# Mutating an antibody Fv against acyl carrier protein

The target is acyl carrier protein from Streptosporangiales.

Target sequence (residues cited without a prefix): MTISLNDMVEIWREVLMVDDVGPRSDFFDLGGHSLTATRIVQRVEQACGVRLPVSAVHDHPTPEALTALLGTPRFTGR

Starting Fv (heavy chain H:, light chain L:, each numbered sequentially): VH: QVQLVQSGAEVKKPGSSVKVSCEASGVTFDSDTVSWVRQAPGQGLEWMGGILPIPGRTNYAQKFQGRVTITADGLTSTVYMELSRLRSEDTAVYFCARESYDDDPAPFGMDIWGQGTMVTVSA VL: DIQMTQSPSSLSASVGDRVTITCRASQSILRTLNWYQQKPGKAPSLLIFSASNLQSGVPSRFSGSGSGTDFTLTISSLQPEDFATYYCQQTFRSPYTFGQGTKVEIK

Predicted complex (target, then binder):
């Protein structure tokens, strides 16, 4: 089970409570911090069953980048 | 151990405003989203809006946009909901509720509810 | 806004019956669906979160299933304390809308 880029954008909008989120919006520019990064990871797990480390949001700080990470072999199981 | 205690019942005239408080006890307030939900007599639940206390961002249902204001005071661990330009159809029980993030997995549901505040709007 | 439609609006059942309540979203909400129980004069209480996860302290006779647009709450063997109104709620996108409710009454 995977989530789309549009679903990821919605997760970010809801967790950060920011209406204007796009595929390339930067997590830190939107006012993200460690708690909201944790909430994003938890929402992704809720949606698709994949538990990302919280550092993934830090290292891939846009919806586009984080969605792309979910598509890599290490999170798809090959 | 977490409780949400709301202010008491209010009787208001049309055109006035009401401000309902929701005080958290037994836990830090700053990490959880708090929502306001109302229920008219004999009716279902209606989500009005919510607040993420840090950094104080709010979300409102379009139906209430321009009439509802949700604020938080971190010093007193209290969230407020103010509804203006009251009409008779605003007569309802108003609940505050929050998502707790203490659990793993997080419930992403309103697991802690206040007792409700009856607001009656009558001429 | 995402509309949530529950079915049925009410039902009558006997103690021991299997009860099924459905909830349909107007668009996909993935698994972001909660179920609440409410008794008269009380605040709602959370039963099920994320479509199928049982909240702590909720009896195992309650279960939830579904994803996308179609969701089900099941009570495997109805008990006297289960006569209440049940609501589904989506938390995918604000406003976090509820279904209209399903009243479960004693037959």
């Amino acid at each position: 089970m995977t989530i789309s880029l549009n679903d990821m954008v919605e997760i970010w909008r809801e967790v950060l409570m920011v209406d204007d989120v796009g595929p390339r919006s930067d997590f830190f520019d939107l006012g993200g911090h460690s708690l909201t990064a944790t909430r994003i990871v938890q929402r992704v797990e809720q949606a698709c069953g994949v538990r990302l480390p919280v550092s993934a949001v830090h290292d891939h700080p846009t919806p586009e980048a984080l969605t792309a990470l979910l598509g890599t072999p290490r999170f798809t199981g090959r | 151990q977490v409780q949400l205690v709301q202010s008491g019942a209010e009787v208001k005239k049309p055109g006035s405003s009401v401000k309902v408080s929701c005080e958290a006890s037994g836990v830090t307030f700053d990490s959880d989203t708090v929502s306001w939900v109302r229920q008219a007599p004999g009716q279902g639940l209606e989500w009005m809006g919510g607040i993420l206390p840090i950094p104080g961002r709010t979300n409102y249902a379009q139906k209430f946009q321009g009439r509802v204001t949700i604020t938080a005071d971190g010093l007193t661990s209290t969230v407020y909901m103010e509804l203006s330009r009251l009409r008779s159809e605003d007569t309802a029980v108003y609940f505050c509720a929050r998502e707790s993030y203490d659990d793993d997995p997080a419930p992403f549901g309103m697991d802690i509810w206040g007792q409700g505040t009856m607001v009656t709007v009558s001429a | 806004d995402i509309q949530m439609t529950q079915s049925p609006s009410s039902l009558s059942a006997s103690v021991g019956d299997r009860v099924t309540i459905t909830c349909r979203a107007s668009q996909s909400i993935l698994r972001t669906l909660n179920w609440y129980q409410q008794k008269p004069g009380k605040a709602p209480s959370l039963l099920i979160f994320s479509a199928s996860n049982l909240q702590s302290g909720v009896p195992s006779r309650f279960s939830g299933s579904g994803s996308g647009t179609d969701f089900t709450l099941t009570i495997s063997s109805l008990q006297p304390e289960d006569f209440a109104t049940y609501y589904c709620q989506q938390t995918f996108r604000s406003p976090y809308t509820f279904g209209q409710g399903t009243k479960v009454e004693i037959k």

All structures here are modeled, so every effect on binding is a prediction rather than a measurement.

## Trial 1: L:S94L

L:S94, in CDR-L3, makes a backbone hydrogen bond to E14. If we change it to leucine, do we lose affinity?

Prediction: No, we gain a great deal. Leucine packs against E14 and M17, and H:L52 picks up L16, although H:Y101 loses a hydrogen bond to R39. Covering the nonpolar M17 side chain probably explains the gain. This variant becomes the baseline.

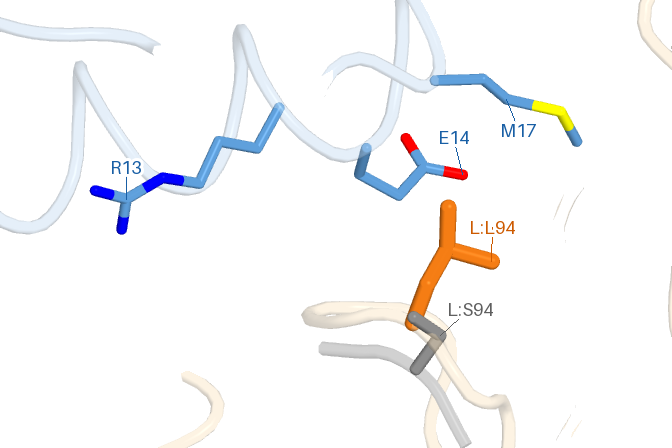
L:S94L beside R13, E14 and M17, with the old side chain gray, the new one orange and target residues blue. These views use one predicted model apiece and draw its polar contacts as dashes; a bond that most other predictions lack is treated as absent in the text.

## Trial 2: H:R57G

H:R57, in CDR-H2, hydrogen-bonds to the backbone of L16 and L30 and rests on M17 and V18. Is glycine here an improvement or a regression?

Prediction: A large regression. Glycine only grazes M17, and H:L52 loses that contact. H:N59 gains M17 and a hydrogen bond to D19, but apparently cannot replace arginine's hold on the target backbone.

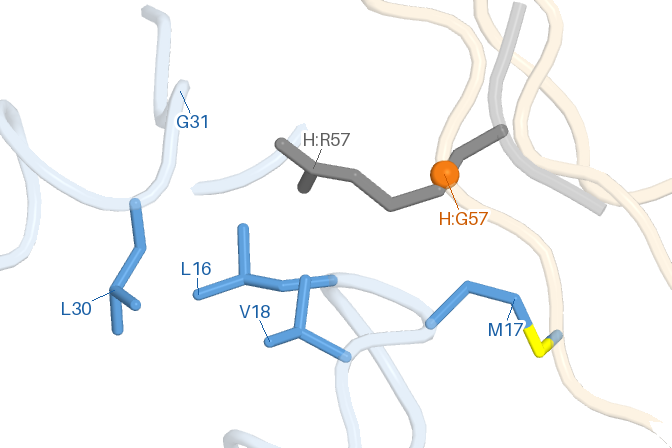
H:R57G with L16, M17, V18, L30 and G31.

## Trial 3: H:G50W and L:R93H

H:G50, in CDR-H2, scarcely reaches M17, while L:R93, in CDR-L3, forms a salt bridge with E10. What do tryptophan and histidine, respectively, do to target engagement?

Prediction: Probably much weaker engagement. The model finds no reliable binding pose. Tryptophan may crowd a space that fits glycine, but the two mutations cannot be separated.

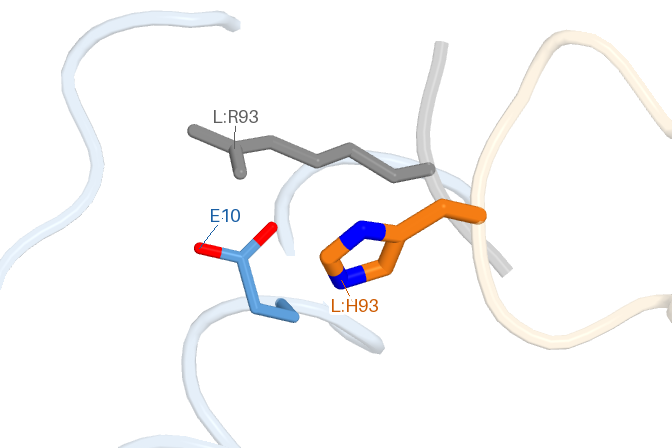
L:R93H with E10.

## Trial 4: H:F108H and L:L30K

H:F108, in CDR-H3, lies against Q42, R43 and Q46, and L:L30, in CDR-L1, against D7. Would histidine and lysine, respectively, make the Fv bind any differently?

Prediction: Yes, far more weakly. Both mutations make a nonpolar contact residue polar, but with no trustworthy pose, the cause stays open.

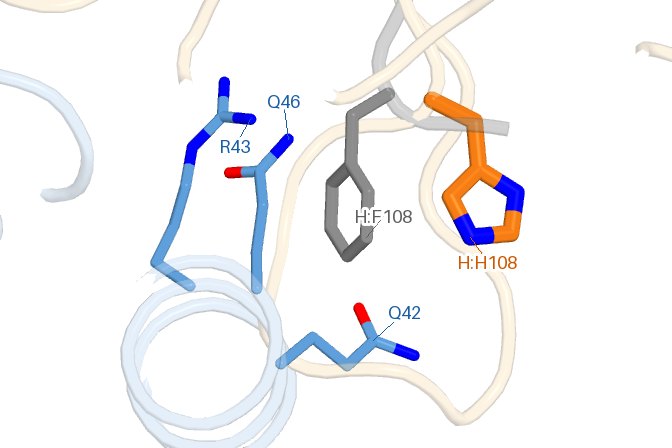
H:F108H, overlaid on the earlier design's pose, with Q42, R43 and Q46.

## Trial 5: H:L52F

H:L52, in CDR-H2, packs against L16 and M17. Is phenylalanine an improvement over the baseline?

Prediction: No, it is a big step backward. The model cannot place the complex with confidence. The rigid ring may fit poorly where leucine sits.

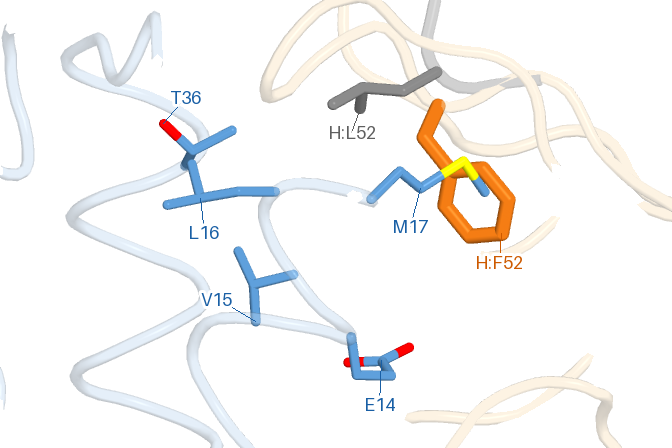
H:L52F, overlaid on the earlier design's pose, with E14, V15, L16, M17 and T36.

## Trial 6: H:E99G and L:Y96D

H:E99, in CDR-H3, forms salt bridges with R39 and R43 but lies near the like-charged E14. L:Y96, in CDR-L3, packs on E14 and hydrogen-bonds to it. With glycine and aspartate, respectively, should we expect improvement?

Prediction: No, expect a steep decline. Glycine gives up both salt bridges, and aspartate puts a negative charge beside E14. Either could be costly, despite a new backbone hydrogen bond from L:L94 to E14.

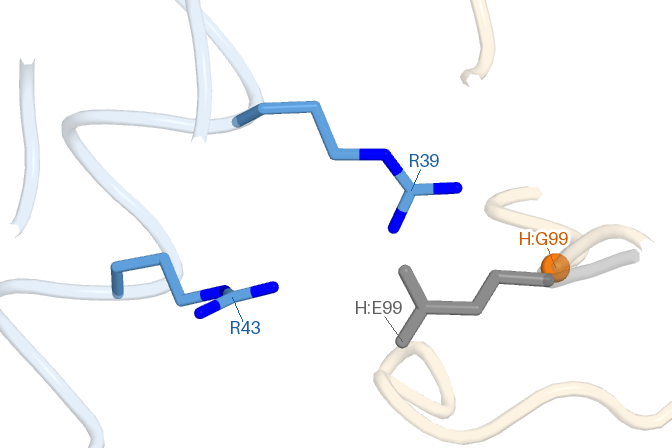
H:E99G with R39 and R43.

## Trial 7: H:L52I

The baseline still has H:L52 against L16 and M17. If we swap in its isomer, isoleucine, do we lose affinity?

Prediction: Yes, affinity falls. Isoleucine touches the same two residues, so the contacts do not explain the loss. Leucine's particular shape may matter.

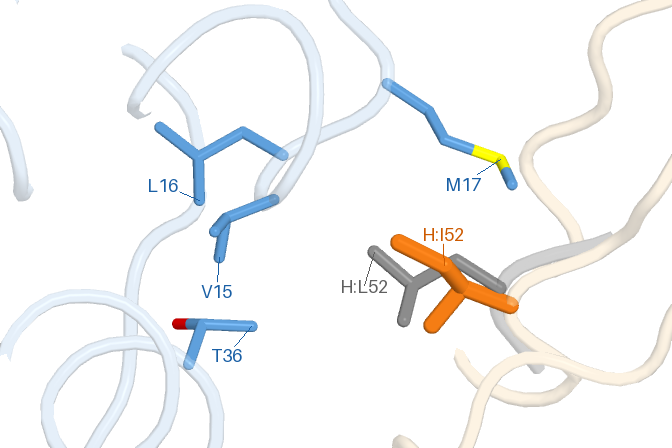
H:L52I with V15, L16, M17 and T36.

## Trial 8: L:S50E and L:Y96W

L:S50, in CDR-L2, hydrogen-bonds to and packs on Q46, as L:Y96 does with E14. Are glutamate and tryptophan, respectively, an improvement or a regression?

Prediction: A severe regression, with no dependable pose. Both mutations replace a hydroxyl-bearing side chain with a larger one, so either might disrupt a close polar fit.

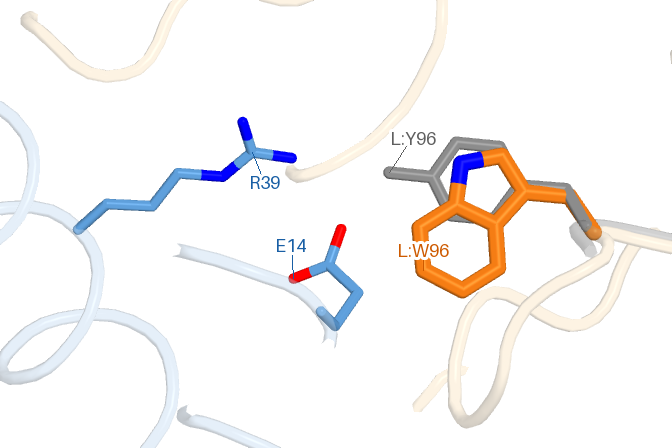
L:Y96W, overlaid on the earlier design's pose, with E14 and R39.

## Trial 9: H:A106P and H:F108R

In CDR-H3, H:A106 touches Q42, and H:F108 covers Q42, R43 and Q46. What follows for target engagement if they become proline and arginine, respectively?

Prediction: Probably stronger engagement. Proline packs on Q46, while arginine makes no lasting contact. H:D102 gains a backbone hydrogen bond to Q42, H:P105 reaches E45, and H:N59 meets M17. The loop may settle better against the helix, though neither mutation can be credited alone. Both enter the baseline.

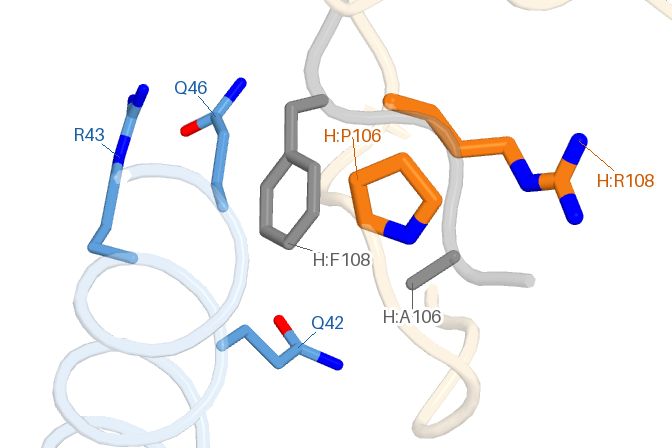
H:F108R and H:A106P with Q42, R43 and Q46.

## Trial 10: H:T33M and H:P55D

H:T33, in CDR-H1, packs on M17, while H:P55, in CDR-H2, has no stable contact. Would methionine and aspartate, respectively, change binding?

Prediction: Yes, the Fv binds more strongly. Methionine keeps the M17 contact, and aspartate hydrogen-bonds to the target's H33. H:R57 and H:Y101 gain hydrogen bonds to the backbone of G31 and V15, respectively.

These additions seem to outweigh the costs: H:D32 loses a salt bridge with R39, H:L52 loses its packing, and H:E99 sits near E14. Both mutations join the baseline, their separate contributions unknown.

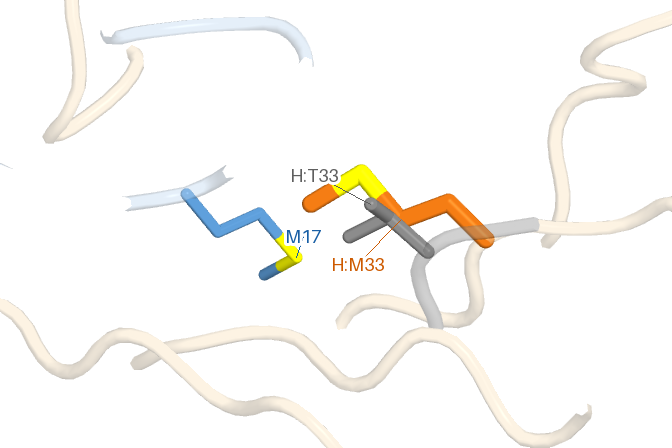
H:T33M with M17.

## Trial 11: H:D103L

H:D103, in CDR-H3, makes a backbone hydrogen bond to Q42. Is leucine an improvement over the baseline?

Prediction: No, it is on par. The bond survives, presumably because it does not need the side chain, and contact gains and losses nearby appear to cancel. The baseline keeps aspartate.

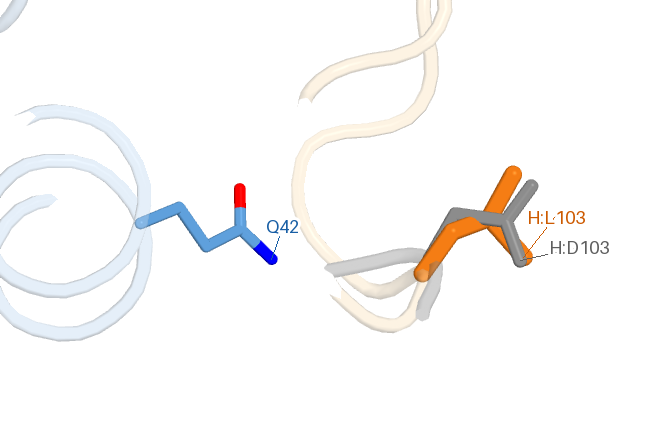
H:D103L with Q42.

## Trial 12: H:I54V and L:L94M

H:I54, in CDR-H2, only brushes the target's H33 and L35, while L:L94 packs on E14 and M17. With valine and methionine, respectively, should we expect improvement?

Prediction: No, expect no meaningful change. Valine remains peripheral, and methionine packs on M17 but not E14, suggesting that covering M17 matters more. Neither is carried forward.

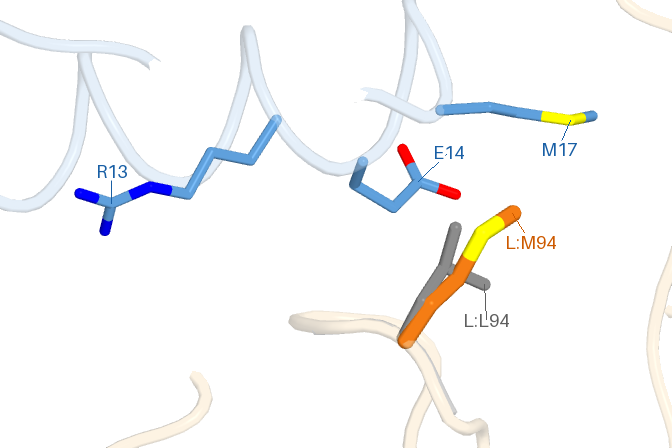
L:L94M with R13, E14 and M17.

## Trial 13: H:R57L and H:R108Y

H:R57 hydrogen-bonds to the backbone of L16, L30 and G31 and packs on M17, whereas H:R108 has no persistent contact. If we make them leucine and tyrosine, respectively, do we lose affinity?

Prediction: Yes, affinity falls sharply. Leucine just skims L16 and M17, and tyrosine R43. H:S100 and H:Y101 also lose hydrogen bonds, to R39 and V15. Given trial 2, losing H:R57 is the likelier cause.

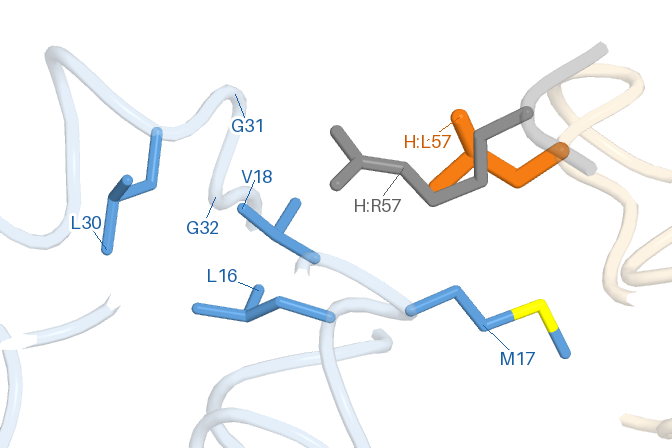
H:R57L with L16, M17, V18, L30, G31 and G32.

## Trial 14: H:D55R and L:L94A

H:D55 hydrogen-bonds to the target's H33, and L:L94 covers E14 and M17. Are arginine and alanine, respectively, an improvement or a regression?

Prediction: A large regression, and no convincing pose emerges. Arginine reverses the charge facing the histidine, and alanine is probably too short to cover M17. Either or both could be responsible.

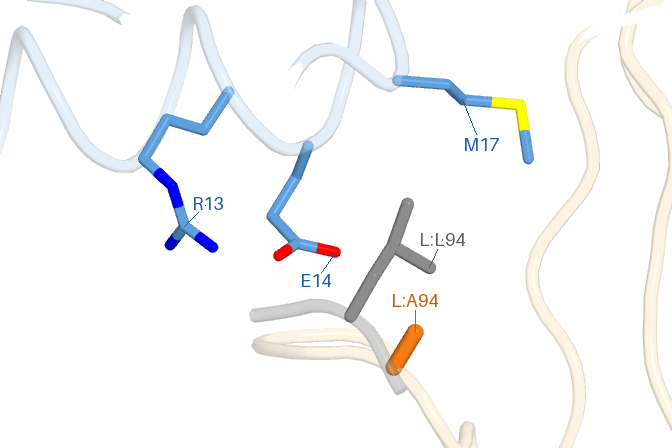
L:L94A with R13, E14 and M17.

## Trial 15: H:L52S and L:R31N

H:L52 now only lightly touches M17, H33, L35 and T36 of the target, and L:R31, in CDR-L1, grazes Q46. What do serine and asparagine, respectively, do to engagement?

Prediction: Probably weaker engagement. Asparagine packs on Q46 and hydrogen-bonds to its backbone, and H:D102 gains a bond to Q42. However, serine hardly reaches M17, H:R57 loses G31, and H:N59 loses M17. Leucine may support its CDR-H2 neighbors, though this pair does not isolate that effect.

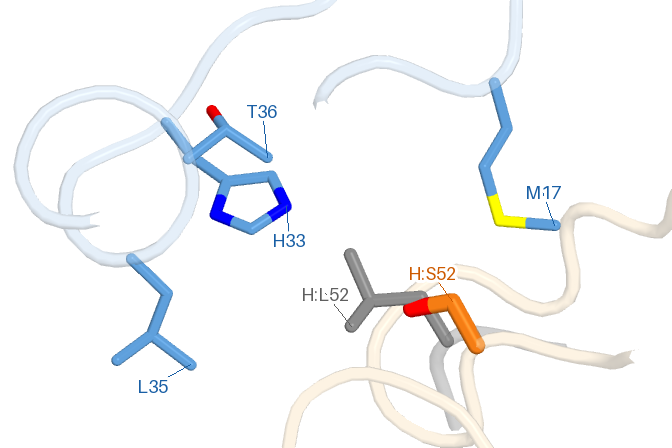
H:L52S with the target's M17, H33, L35 and T36.

## Trial 16: H:T58I and L:R93F

H:T58, in CDR-H2, makes marginal contact with M17, and L:R93 forms a salt bridge with E10. Would isoleucine and phenylalanine, respectively, change binding?

Prediction: No, binding is essentially the same. Isoleucine stays marginal, phenylalanine packs on E10, and H:D55 adds packing on the target's H33. The salt bridge thus seems replaceable. The baseline is unchanged.

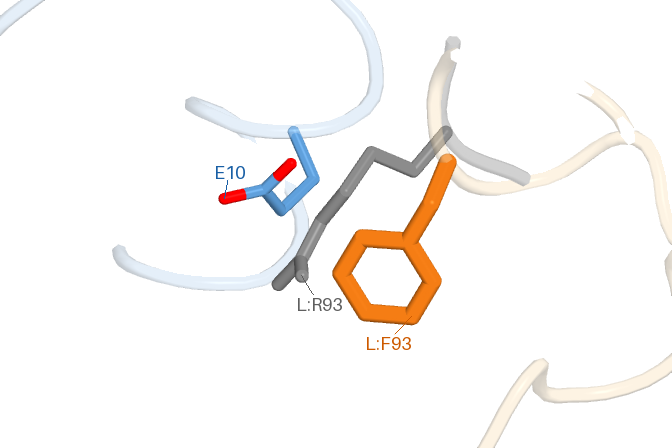
L:R93F with E10.

## The final design

The best design carries L:S94L, H:A106P, H:F108R, H:T33M and H:P55D. Its interface is modeled with confidence, and it is predicted to bind far better than the starting Fv.

Final sequence: VH: QVQLVQSGAEVKKPGSSVKVSCEASGVTFDSDMVSWVRQAPGQGLEWMGGILPIDGRTNYAQKFQGRVTITADGLTSTVYMELSRLRSEDTAVYFCARESYDDDPPPRGMDIWGQGTMVTVSA VL: DIQMTQSPSSLSASVGDRVTITCRASQSILRTLNWYQQKPGKAPSLLIFSASNLQSGVPSRFSGSGSGTDFTLTISSLQPEDFATYYCQQTFRLPYTFGQGTKVEIK

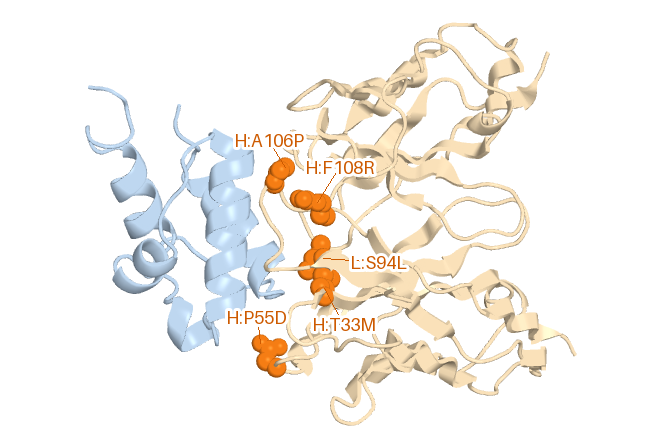
The final complex, with the target pale blue, the binder pale orange and side chains that differ from the start as orange spheres.

## What this target wants from a binder

The predictions favor nonpolar cover for M17: leucine or methionine at L:94, with H:M33 also packing there. They favor arginine at H:57 to hydrogen-bond to the backbone of L16, L30 and G31, and leucine at H:52. Aspartate at H:55 offers the target's H33 a partner, although its benefit is seen only alongside H:T33M.

Along the helices, the favored design pairs acidic H:E99 with R39 and offers hydroxyl groups to E14 (L:Y96), R43 (L:T91) and Q46 (L:S50). A proline-rich CDR-H3 lies against R39 through Q46, with H:P107 supplying packing. H:54, H:58, H:103 and L:93 tolerate some substitution.

The predictions argue against removing H:R57 or reshaping H:L52. On the less certain evidence of paired mutations, they also disfavor a small residue at L:94, an added acid beside E14, loss of H:E99, and bulk at H:50 or L:50.